Nanobody substitutions against a VOC domain-containing protein

The target is a VOC domain-containing protein, modelled with this sequence: MPVKVDALDHLVINVADVDRTVAWYQQVLGMKAQSFDPGPGKTRRTSLQFGNQKINVRPKDADKVDWFTADHVMAGSDDLCFLTTSTPDAVVTHLNALGIAIEEGPVAKQGARGTLRSVYCRDPDGSLIEISSYQD

The starting nanobody, numbered sequentially along its chain, is: EVQLVESGGGQVETGGSLRLSCQASGSTFSEYVMAWFRQRPGKEREFVATISTKENIATYGSSVKGRFTISRDNAKSTVYLQMNSLKPEDTAVYYCYAYRGKISSWGQGTQVTVSS

Modelled complex:
């Protein structure tokens, strides 16, 4: 039988400053930081939990033998879309209250299941963050 | 760059309160996101609270939400952490942290000890 994937379980982002990233993602996206033990002989790691997924936050300068990752490690190279039940106007109000510049939106974009209502900003490393809801 | 100095740490009994202060020096304090982290004995540093540059929007770690309050006074270039209903698990070195874009700074830390 051919192998068929069903969902994205988690991803790893490579960041310049783990503590800054944790503070930002919790404040802006409502994620929850958790520490986890990757196994014997390895240092503890940080993840950001949201919904049924997580993001593992990797220091960009971490040893690739200890924590292997993508071939090209560069902070600020991610382009991520997160779903919310908040309206686009609520997202705009939220970002403005936090003092976070809006790069684009609200704007209609094509998502995996149809049209999204999207608002864009940048995380602390410059990764593009899209905060989106479906129109119903 | 901003330089940060914490104060207000000390020993307190379970159920007690303490107020930490972090005095910033340097320009543009109002442009920095301010935060508190802590490091408990034998543990890694963990997020406690952060407060935005505008409208003083606060976000808290789950272990302290409802008990701790972060605030800032831009006129005094100071961020505060009011810690109520303290537990022995809150014993830690508390660090003030600030960032603006890619610029960031840590304080030297202040010890909080909660006795039973």
């Amino acid at each position: 039988m051919p192998v068929k994937v069903d969902a994205l379980d988690h991803l790893v982002i490579n960041v310049a400053d783990v503590d800054r990233t944790v503070a930002w993602y919790q404040q802006v996206l409502g994620m929850k930081a958790q520490s986890f033990d990757p196994g014997p002989g390895k240092t503890r790691r940080t993840s950001l939990q949201f919904g049924n997924q997580k993001i593992n936050v990797r220091p960009k300068d971490a040893d690739k033998v200890d924590w292997f990752t993508a071939d090209h490690v560069m902070a600020g190279s991610d382009d991520l879309c997160f779903l919310t039940t908040s309206t686009p106007d609520a997202v705009v109000t939220h970002l403005n209250a936090l003092g976070i510049a809006i790069e684009e939106g609200p704007v209609a974009k094509q998502g995996a299941r149809g049209t999204l209502r999207s608002v864009y900003c940048r995380d602390p490393d410059g990764s593009l963050i899209e905060i989106s809801s479906y129109q119903d | 760059e901003v330089q940060l100095v914490e104060s207000g740490g000390g020993q307190v009994e379970t159920g007690g309160s303490l107020r930490l202060s972090c005095q910033a020096s340097g320009s543009t304090f109002s442009e920095y996101v301010m935060a508190w982290f802590r490091q408990r004995p034998g543990k890694e540093r963990e997020f406690v609270a952060t407060i935005s540059t505008k409208e003083n929007i606060a976000t808290y770690g789950s272990s302290v939400k409802g008990r701790f309050t972060i605030s800032r006074d831009n006129a005094k270039s100071t961020v505060y952490l009011q810690m109520n209903s303290l537990k022995p698990e809150d014993t830690a070195v508390y660090y003030c942290y600030a960032y603006r874009g890619k610029i960031s700074s840590w304080g030297q830390g202040t010890q909080v000890t909660v006795s039973s």

Every complex described here is a computed model, and every outcome is a prediction drawn from such models rather than a measurement.

The first trial changes the binder's Glu55 to Tyr and Gly101 to Ala, and ranks far lower than the starting design, which serves as the reference until a variant outranks it. In the reference, Glu55 in CDR2 rests against target Ala97, and the backbone of Gly101 in CDR3 hydrogen bonds to target Arg20. Alanine may restrict a loop shape that glycine allows, but the variant has no reliable binding pose, so its new contacts are unknown.

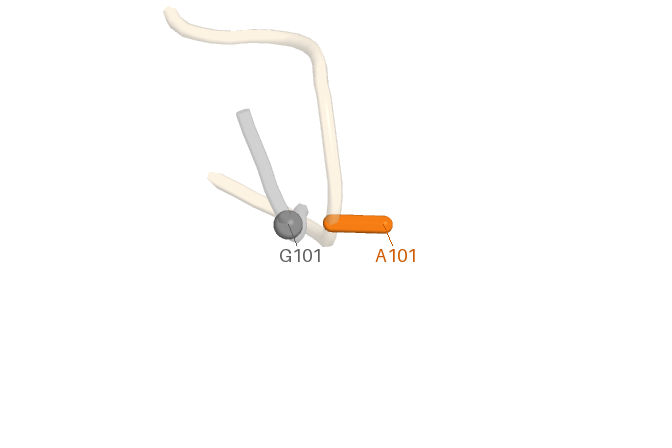
Gly101 to Ala is overlaid on the reference pose, old side chain gray and new orange, with no target residue (blue in the close-ups) near enough to draw. These views use one predicted model apiece and draw its polar contacts as dashes; a bond that most other predictions lack is treated as absent in the text.

Thr53 to Ser with Lys102 to Arg is predicted to be very damaging. Thr53 in CDR2 only grazes target Leu98 and Gly99, while Lys102 in CDR3 bonds through its backbone to target Arg20. Both substitutions are conservative, yet the binder can no longer be placed with confidence, which the old contacts do not explain.

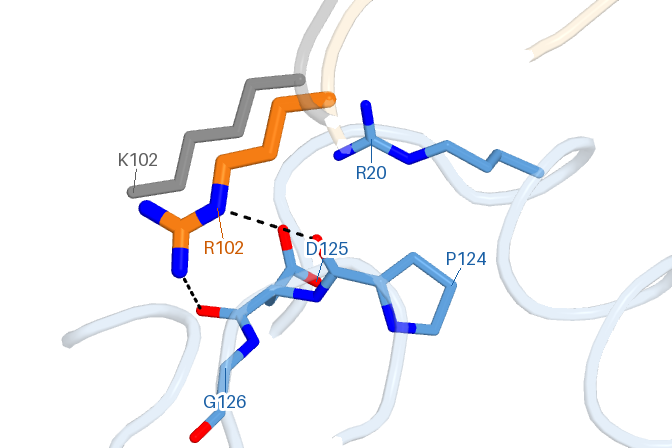
Lys102 to Arg is shown with target Arg20, Pro124, Asp125 and Gly126.

Tyr97 to Asp with Lys102 to Val is far inferior by the score. The binder's Tyr97, in CDR3, hydrogen bonds to target Asp17 and lies against target Arg20. No dependable pose emerges, but aspartate removes the ring and would put a negative charge near an acidic partner, a plausible source of harm.

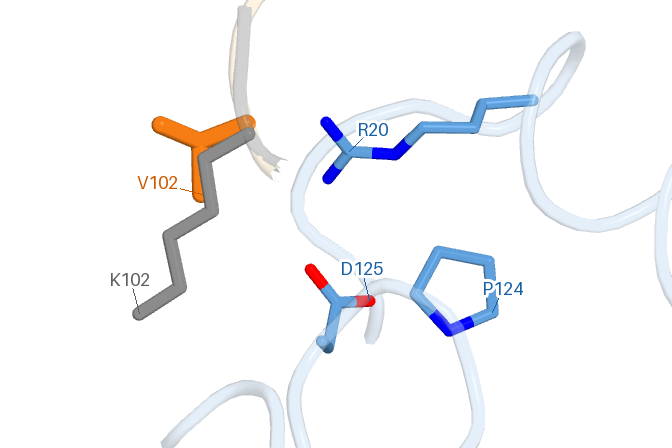
Lys102 to Val is overlaid on the reference pose beside target Arg20, Pro124 and Asp125.

Changing Ile57 to Leu and Thr59 to Val, both in CDR2, ranks much lower. Ile57 makes a backbone hydrogen bond to target Gln27 and nestles against target Ala97 and Leu98, while Thr59 meets target Gln26 and Gln27. Leucine branches differently and valine offers the glutamines no hydroxyl, so either might account for the variant's uncertain placement.

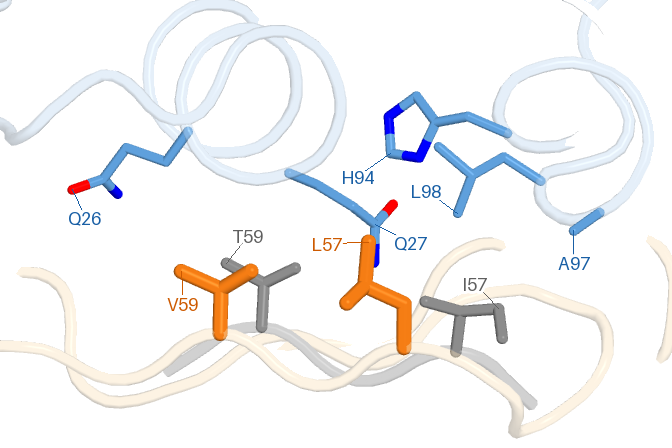
Ile57 to Leu and Thr59 to Val appear with target Gln26, Gln27, His94, Ala97 and Leu98.

Tyr97 to Asp with Ile103 to Trp also falls far below the reference. Ile103 in CDR3 only brushes target Arg20, and the model cannot settle the variant on the target. The recurrence casts suspicion on aspartate at position 97, though the bulky tryptophan could contribute.

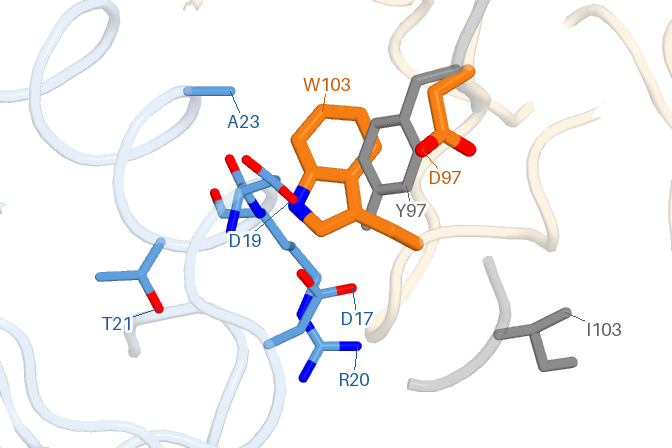
Tyr97 to Asp and Ile103 to Trp are overlaid on the reference pose near target Asp17, Asp19 and Arg20.

Ser52 to Ile with Thr59 to Asn is predicted to be severely damaging. Ser52 in CDR2 sits against target Leu98. A hydrophobic replacement might seem to suit that neighbor, as asparagine might suit the target glutamines beside position 59, but together they yield no trustworthy complex.

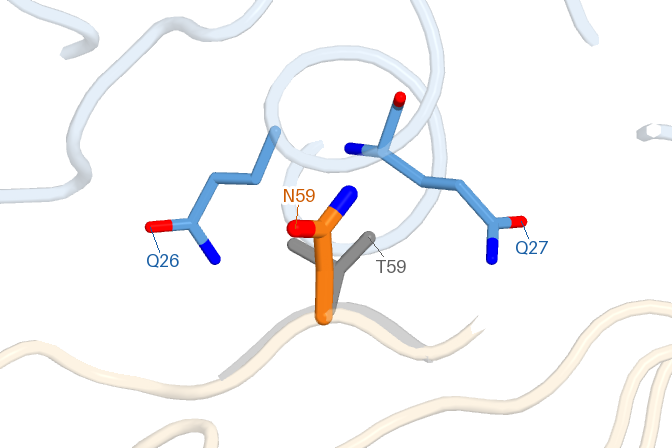
Thr59 to Asn is overlaid on the reference pose beside target Gln26 and Gln27.

Replacing Ile57 with Lys and Tyr99 with Ser is greatly inferior by the score. Lysine would bring a charge to the nonpolar patch at target Ala97 and Leu98, and serine removes a CDR3 ring that leans on target Arg20. Both explanations are inferences, since the new pose is unresolved.

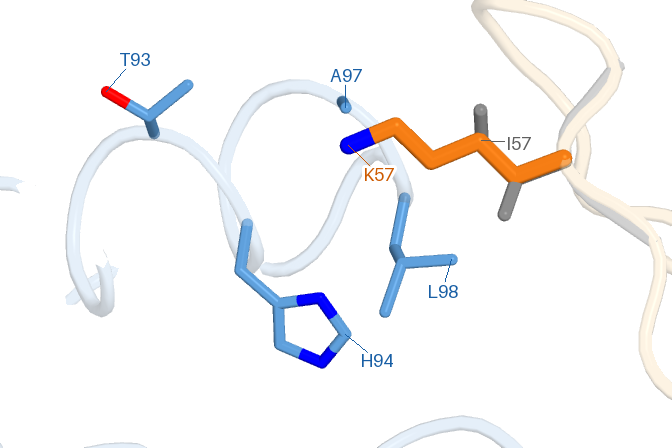
Ile57 to Lys is overlaid on the reference pose near target Thr93, His94, Ala97 and Leu98.

Ser52 to Met with Tyr99 to Phe ranks far lower. Methionine needs more room than serine beside target Leu98, whereas phenylalanine keeps the ring that meets target Arg20 and drops only a hydroxyl. The variant has no credible pose, and this trial alone cannot separate the two effects.

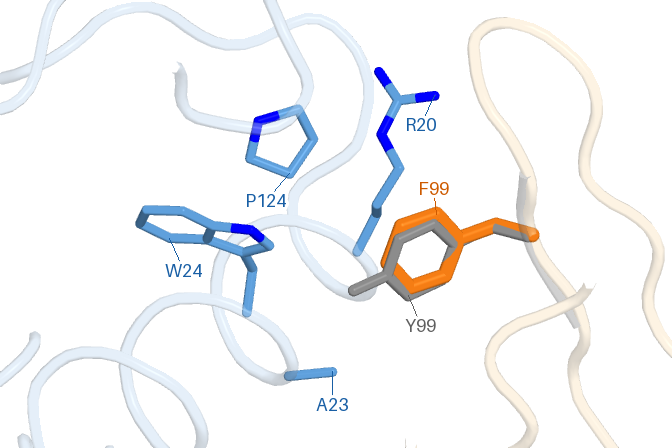
Tyr99 to Phe is overlaid on the reference pose with target Arg20, Ala23, Trp24 and Pro124.

Glu55 to Asp with Ser104 to Lys is predicted to be highly damaging. Aspartate keeps the charge but shortens the reach toward target Ala97. Ser104 in CDR3 lies at the edge of contact with target Asp17, so lysine could in principle form a salt bridge, but no reliable complex supports one.

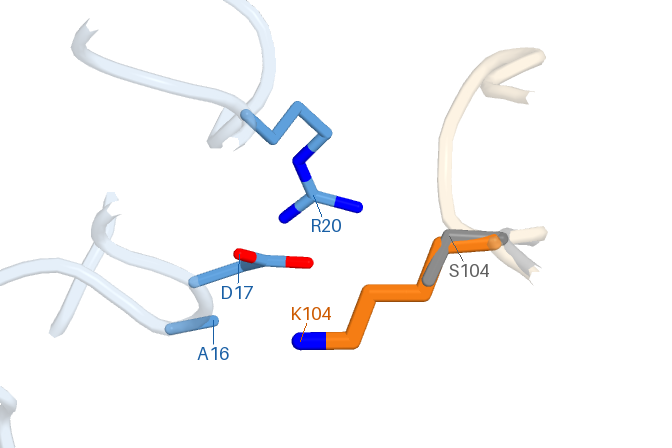
Ser104 to Lys is overlaid on the reference pose near target Ala16, Asp17 and Arg20.

With Gly101 to Ile and Ile103 to Met, the design again ranks much lower. Both positions lie by target Arg20 in the reference, and the variant's placement is uncertain. As with alanine, a side chain at position 101 may disturb the backbone hydrogen bond.

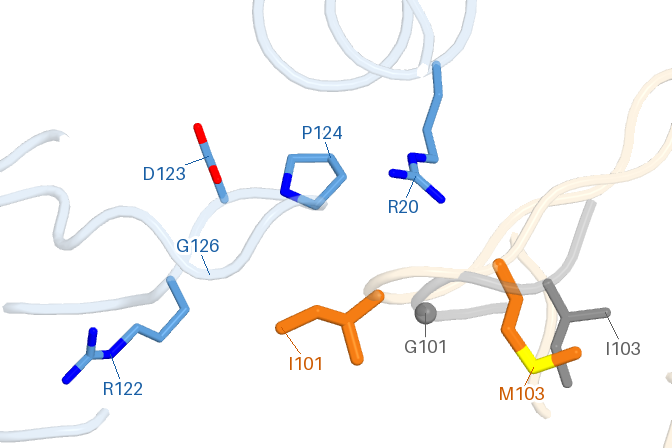
Gly101 to Ile and Ile103 to Met appear with target Arg20, Arg122, Asp123 and Pro124.

Thr50 to Ile with Ser52 to Lys is far inferior by the score. Thr50 in CDR2 touches target Gln27, and isoleucine makes that position larger and nonpolar, while lysine would put a long, charged chain by target Leu98. No convincing pose shows how either fits.

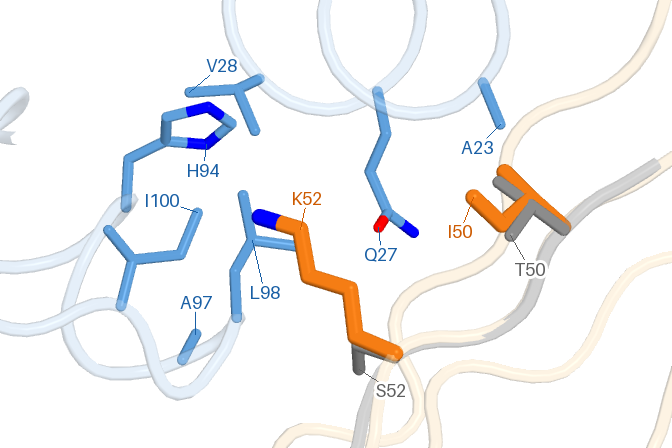
Thr50 to Ile and Ser52 to Lys are overlaid on the reference pose near target Ala23, Gln27, Ala97 and Leu98.

Ser52 to Ala with Ser104 to His is predicted to be strongly damaging. Alanine cannot plausibly crowd target Leu98, so bulk at position 52 does not explain the loss of a clear pose. The Ser52 hydroxyl may matter, or histidine may fit poorly near target Asp17.

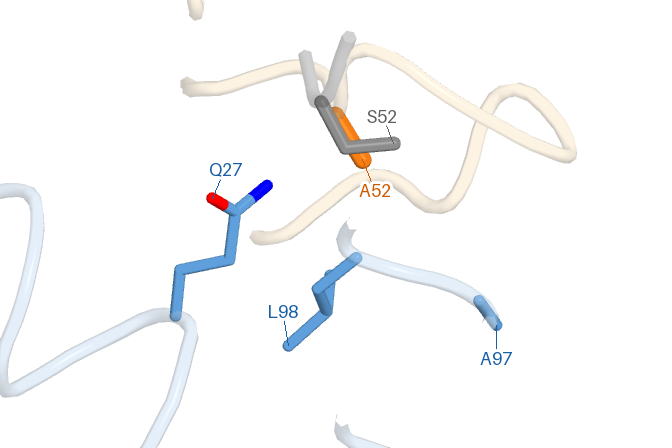
Ser52 to Ala is shown with target Gln27, Ala97 and Leu98.

Thr50 to Ile with Tyr99 to Phe is superior by the score and becomes the reference. Ile50 keeps the contact with target Gln27 and adds Ala23. Phe99 stays on target Arg20 and also reaches Trp24 and Pro124. This wider nonpolar packing seems to outweigh the loss of contact between binder Phe47 and target Val22, and between binder Thr59 and target Gln26. Neither substitution can take sole credit. Each ranks far lower when paired instead with a Ser52 replacement, which suggests that losing the serine is the problem in those trials.

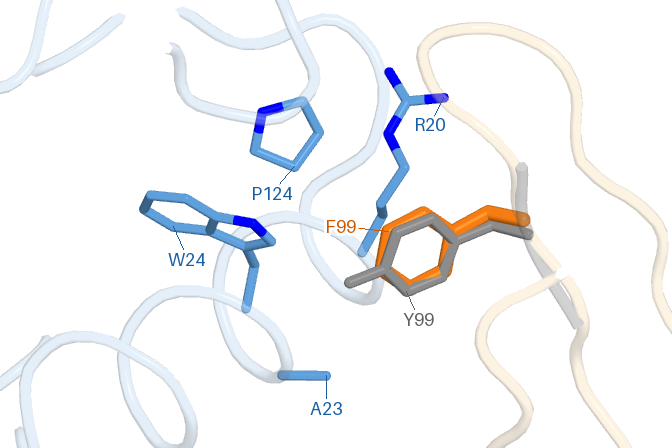
Tyr99 to Phe is shown with target Arg20, Ala23, Trp24 and Pro124.

Glu55 to Asn with Tyr97 to Phe is predicted to be advantageous, and both join Ile50 and Phe99 in the reference. Where Glu55 simply rests on target Ala97, Asn55 hydrogen bonds to that residue's backbone, plausibly because an amide can donate a bond that a carboxylate cannot. Phe97 gives up the hydrogen bond to target Asp17 but keeps its ring on Arg20. Set beside the aspartate trials, this suggests that the ring matters more than the hydroxyl, though the gain belongs to the pair.

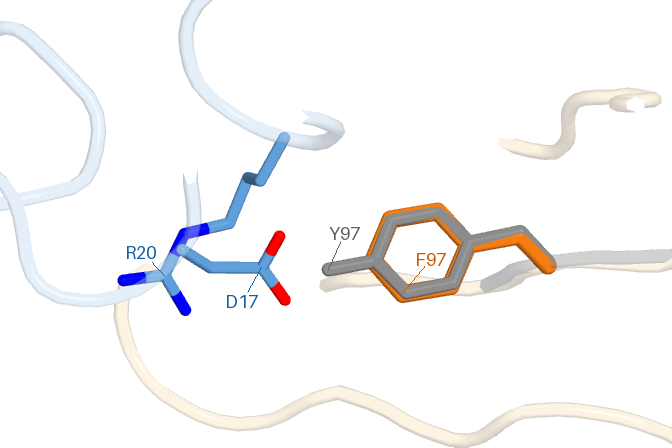
Tyr97 to Phe is shown with target Asp17 and Arg20.

Ile50 to Val with Ser52 to Thr ranks far lower than this reference. The shorter Val50 keeps target Gln27 but loses Ala23. Thr52 still touches target Leu98, while binder Lys54 loses its contact with target Gly99. Reduced packing and a shift in CDR2 may together explain the drop.

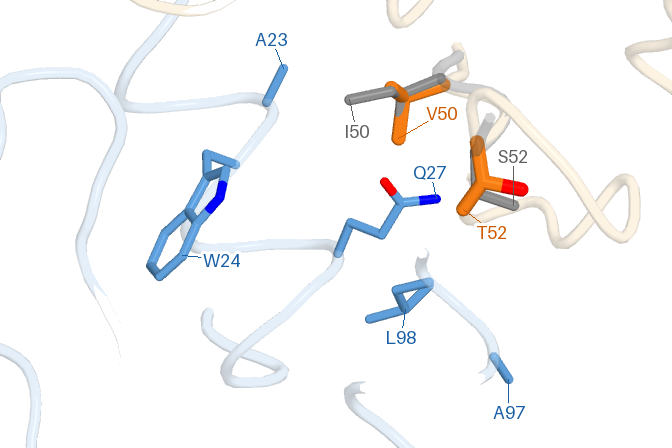
Ile50 to Val and Ser52 to Thr appear with target Ala23, Trp24, Gln27, Ala97 and Leu98.

Ser52 to Trp with Lys102 to Phe is predicted to be very damaging. Large rings replace the serine against target Leu98 and the lysine whose backbone bonds to target Arg20. Crowding is plausible, but the modelled complex is too uncertain to show it.

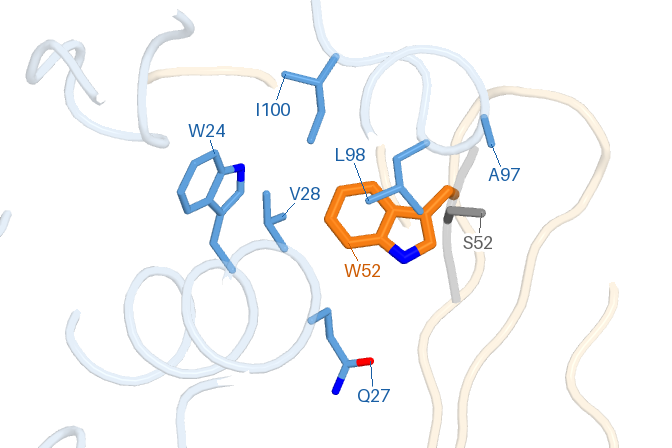
Ser52 to Trp is shown with target Trp24, Gln27, Val28, Ala97, Leu98 and Ile100.

Thr53 to Ser with Lys54 to Tyr is much inferior by the score. In the current reference, Thr53 hydrogen bonds to the backbone of target Leu98, whereas Ser53 scarcely reaches that residue. Tyr54 lies against target Gly99 just as lysine does. The lost bond is the visible difference, and threonine's methyl group may help orient its hydroxyl, but the tyrosine cannot be cleared.

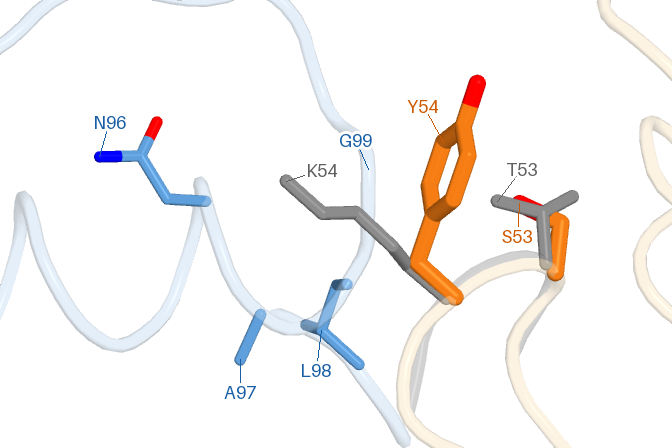
Thr53 to Ser and Lys54 to Tyr appear with target Asn96, Ala97, Leu98 and Gly99.

The best design overall carries Thr50 to Ile, Glu55 to Asn, Tyr97 to Phe and Tyr99 to Phe. It ranks far higher than the start and has a confidently predicted interface.

Its sequence is: EVQLVESGGGQVETGGSLRLSCQASGSTFSEYVMAWFRQRPGKEREFVAIISTKNNIATYGSSVKGRFTISRDNAKSTVYLQMNSLKPEDTAVYYCFAFRGKISSWGQGTQVTVSS

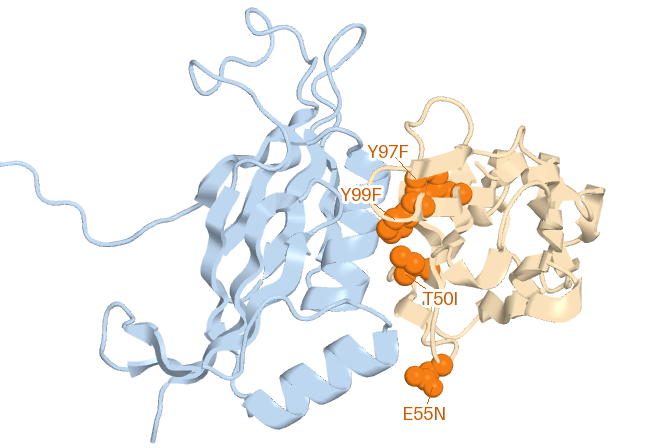
The final complex shows the target in pale blue and the binder in pale orange, with side chains that differ from the start as orange spheres.

The predictions favor a binder that covers the target's helical surface from Asp19 to Gln27 and the helix end at Ala97 and Leu98. In CDR3, that means phenylalanines at 97 and 99 against target Arg20, the latter also reaching Trp24 and Pro124, with Gly101 and Lys102 supplying backbone hydrogen bonds. In CDR2, it means isoleucines at 50 and 57 for packing, a small serine at 52, Thr59 against target Gln27, and Thr53 and Asn55 as neutral hydrogen bonding partners for the target backbone. The framework contacts remain untested: binder Phe37 and Trp106 lie on target Asp19, binder Arg45 forms a salt bridge with it, and binder Glu44 meets target Arg44.

The predictions disfavor replacing binder Ser52, Gly101 or Lys102, removing the rings at 97 or 99, and trimming Ile50 or Thr53. Variants altered at 54, 57, 59, 103 or 104 also rank far lower. Because every substitution is tested in a pair, these cautions rest on combined effects, but they extend even to changes that look conservative.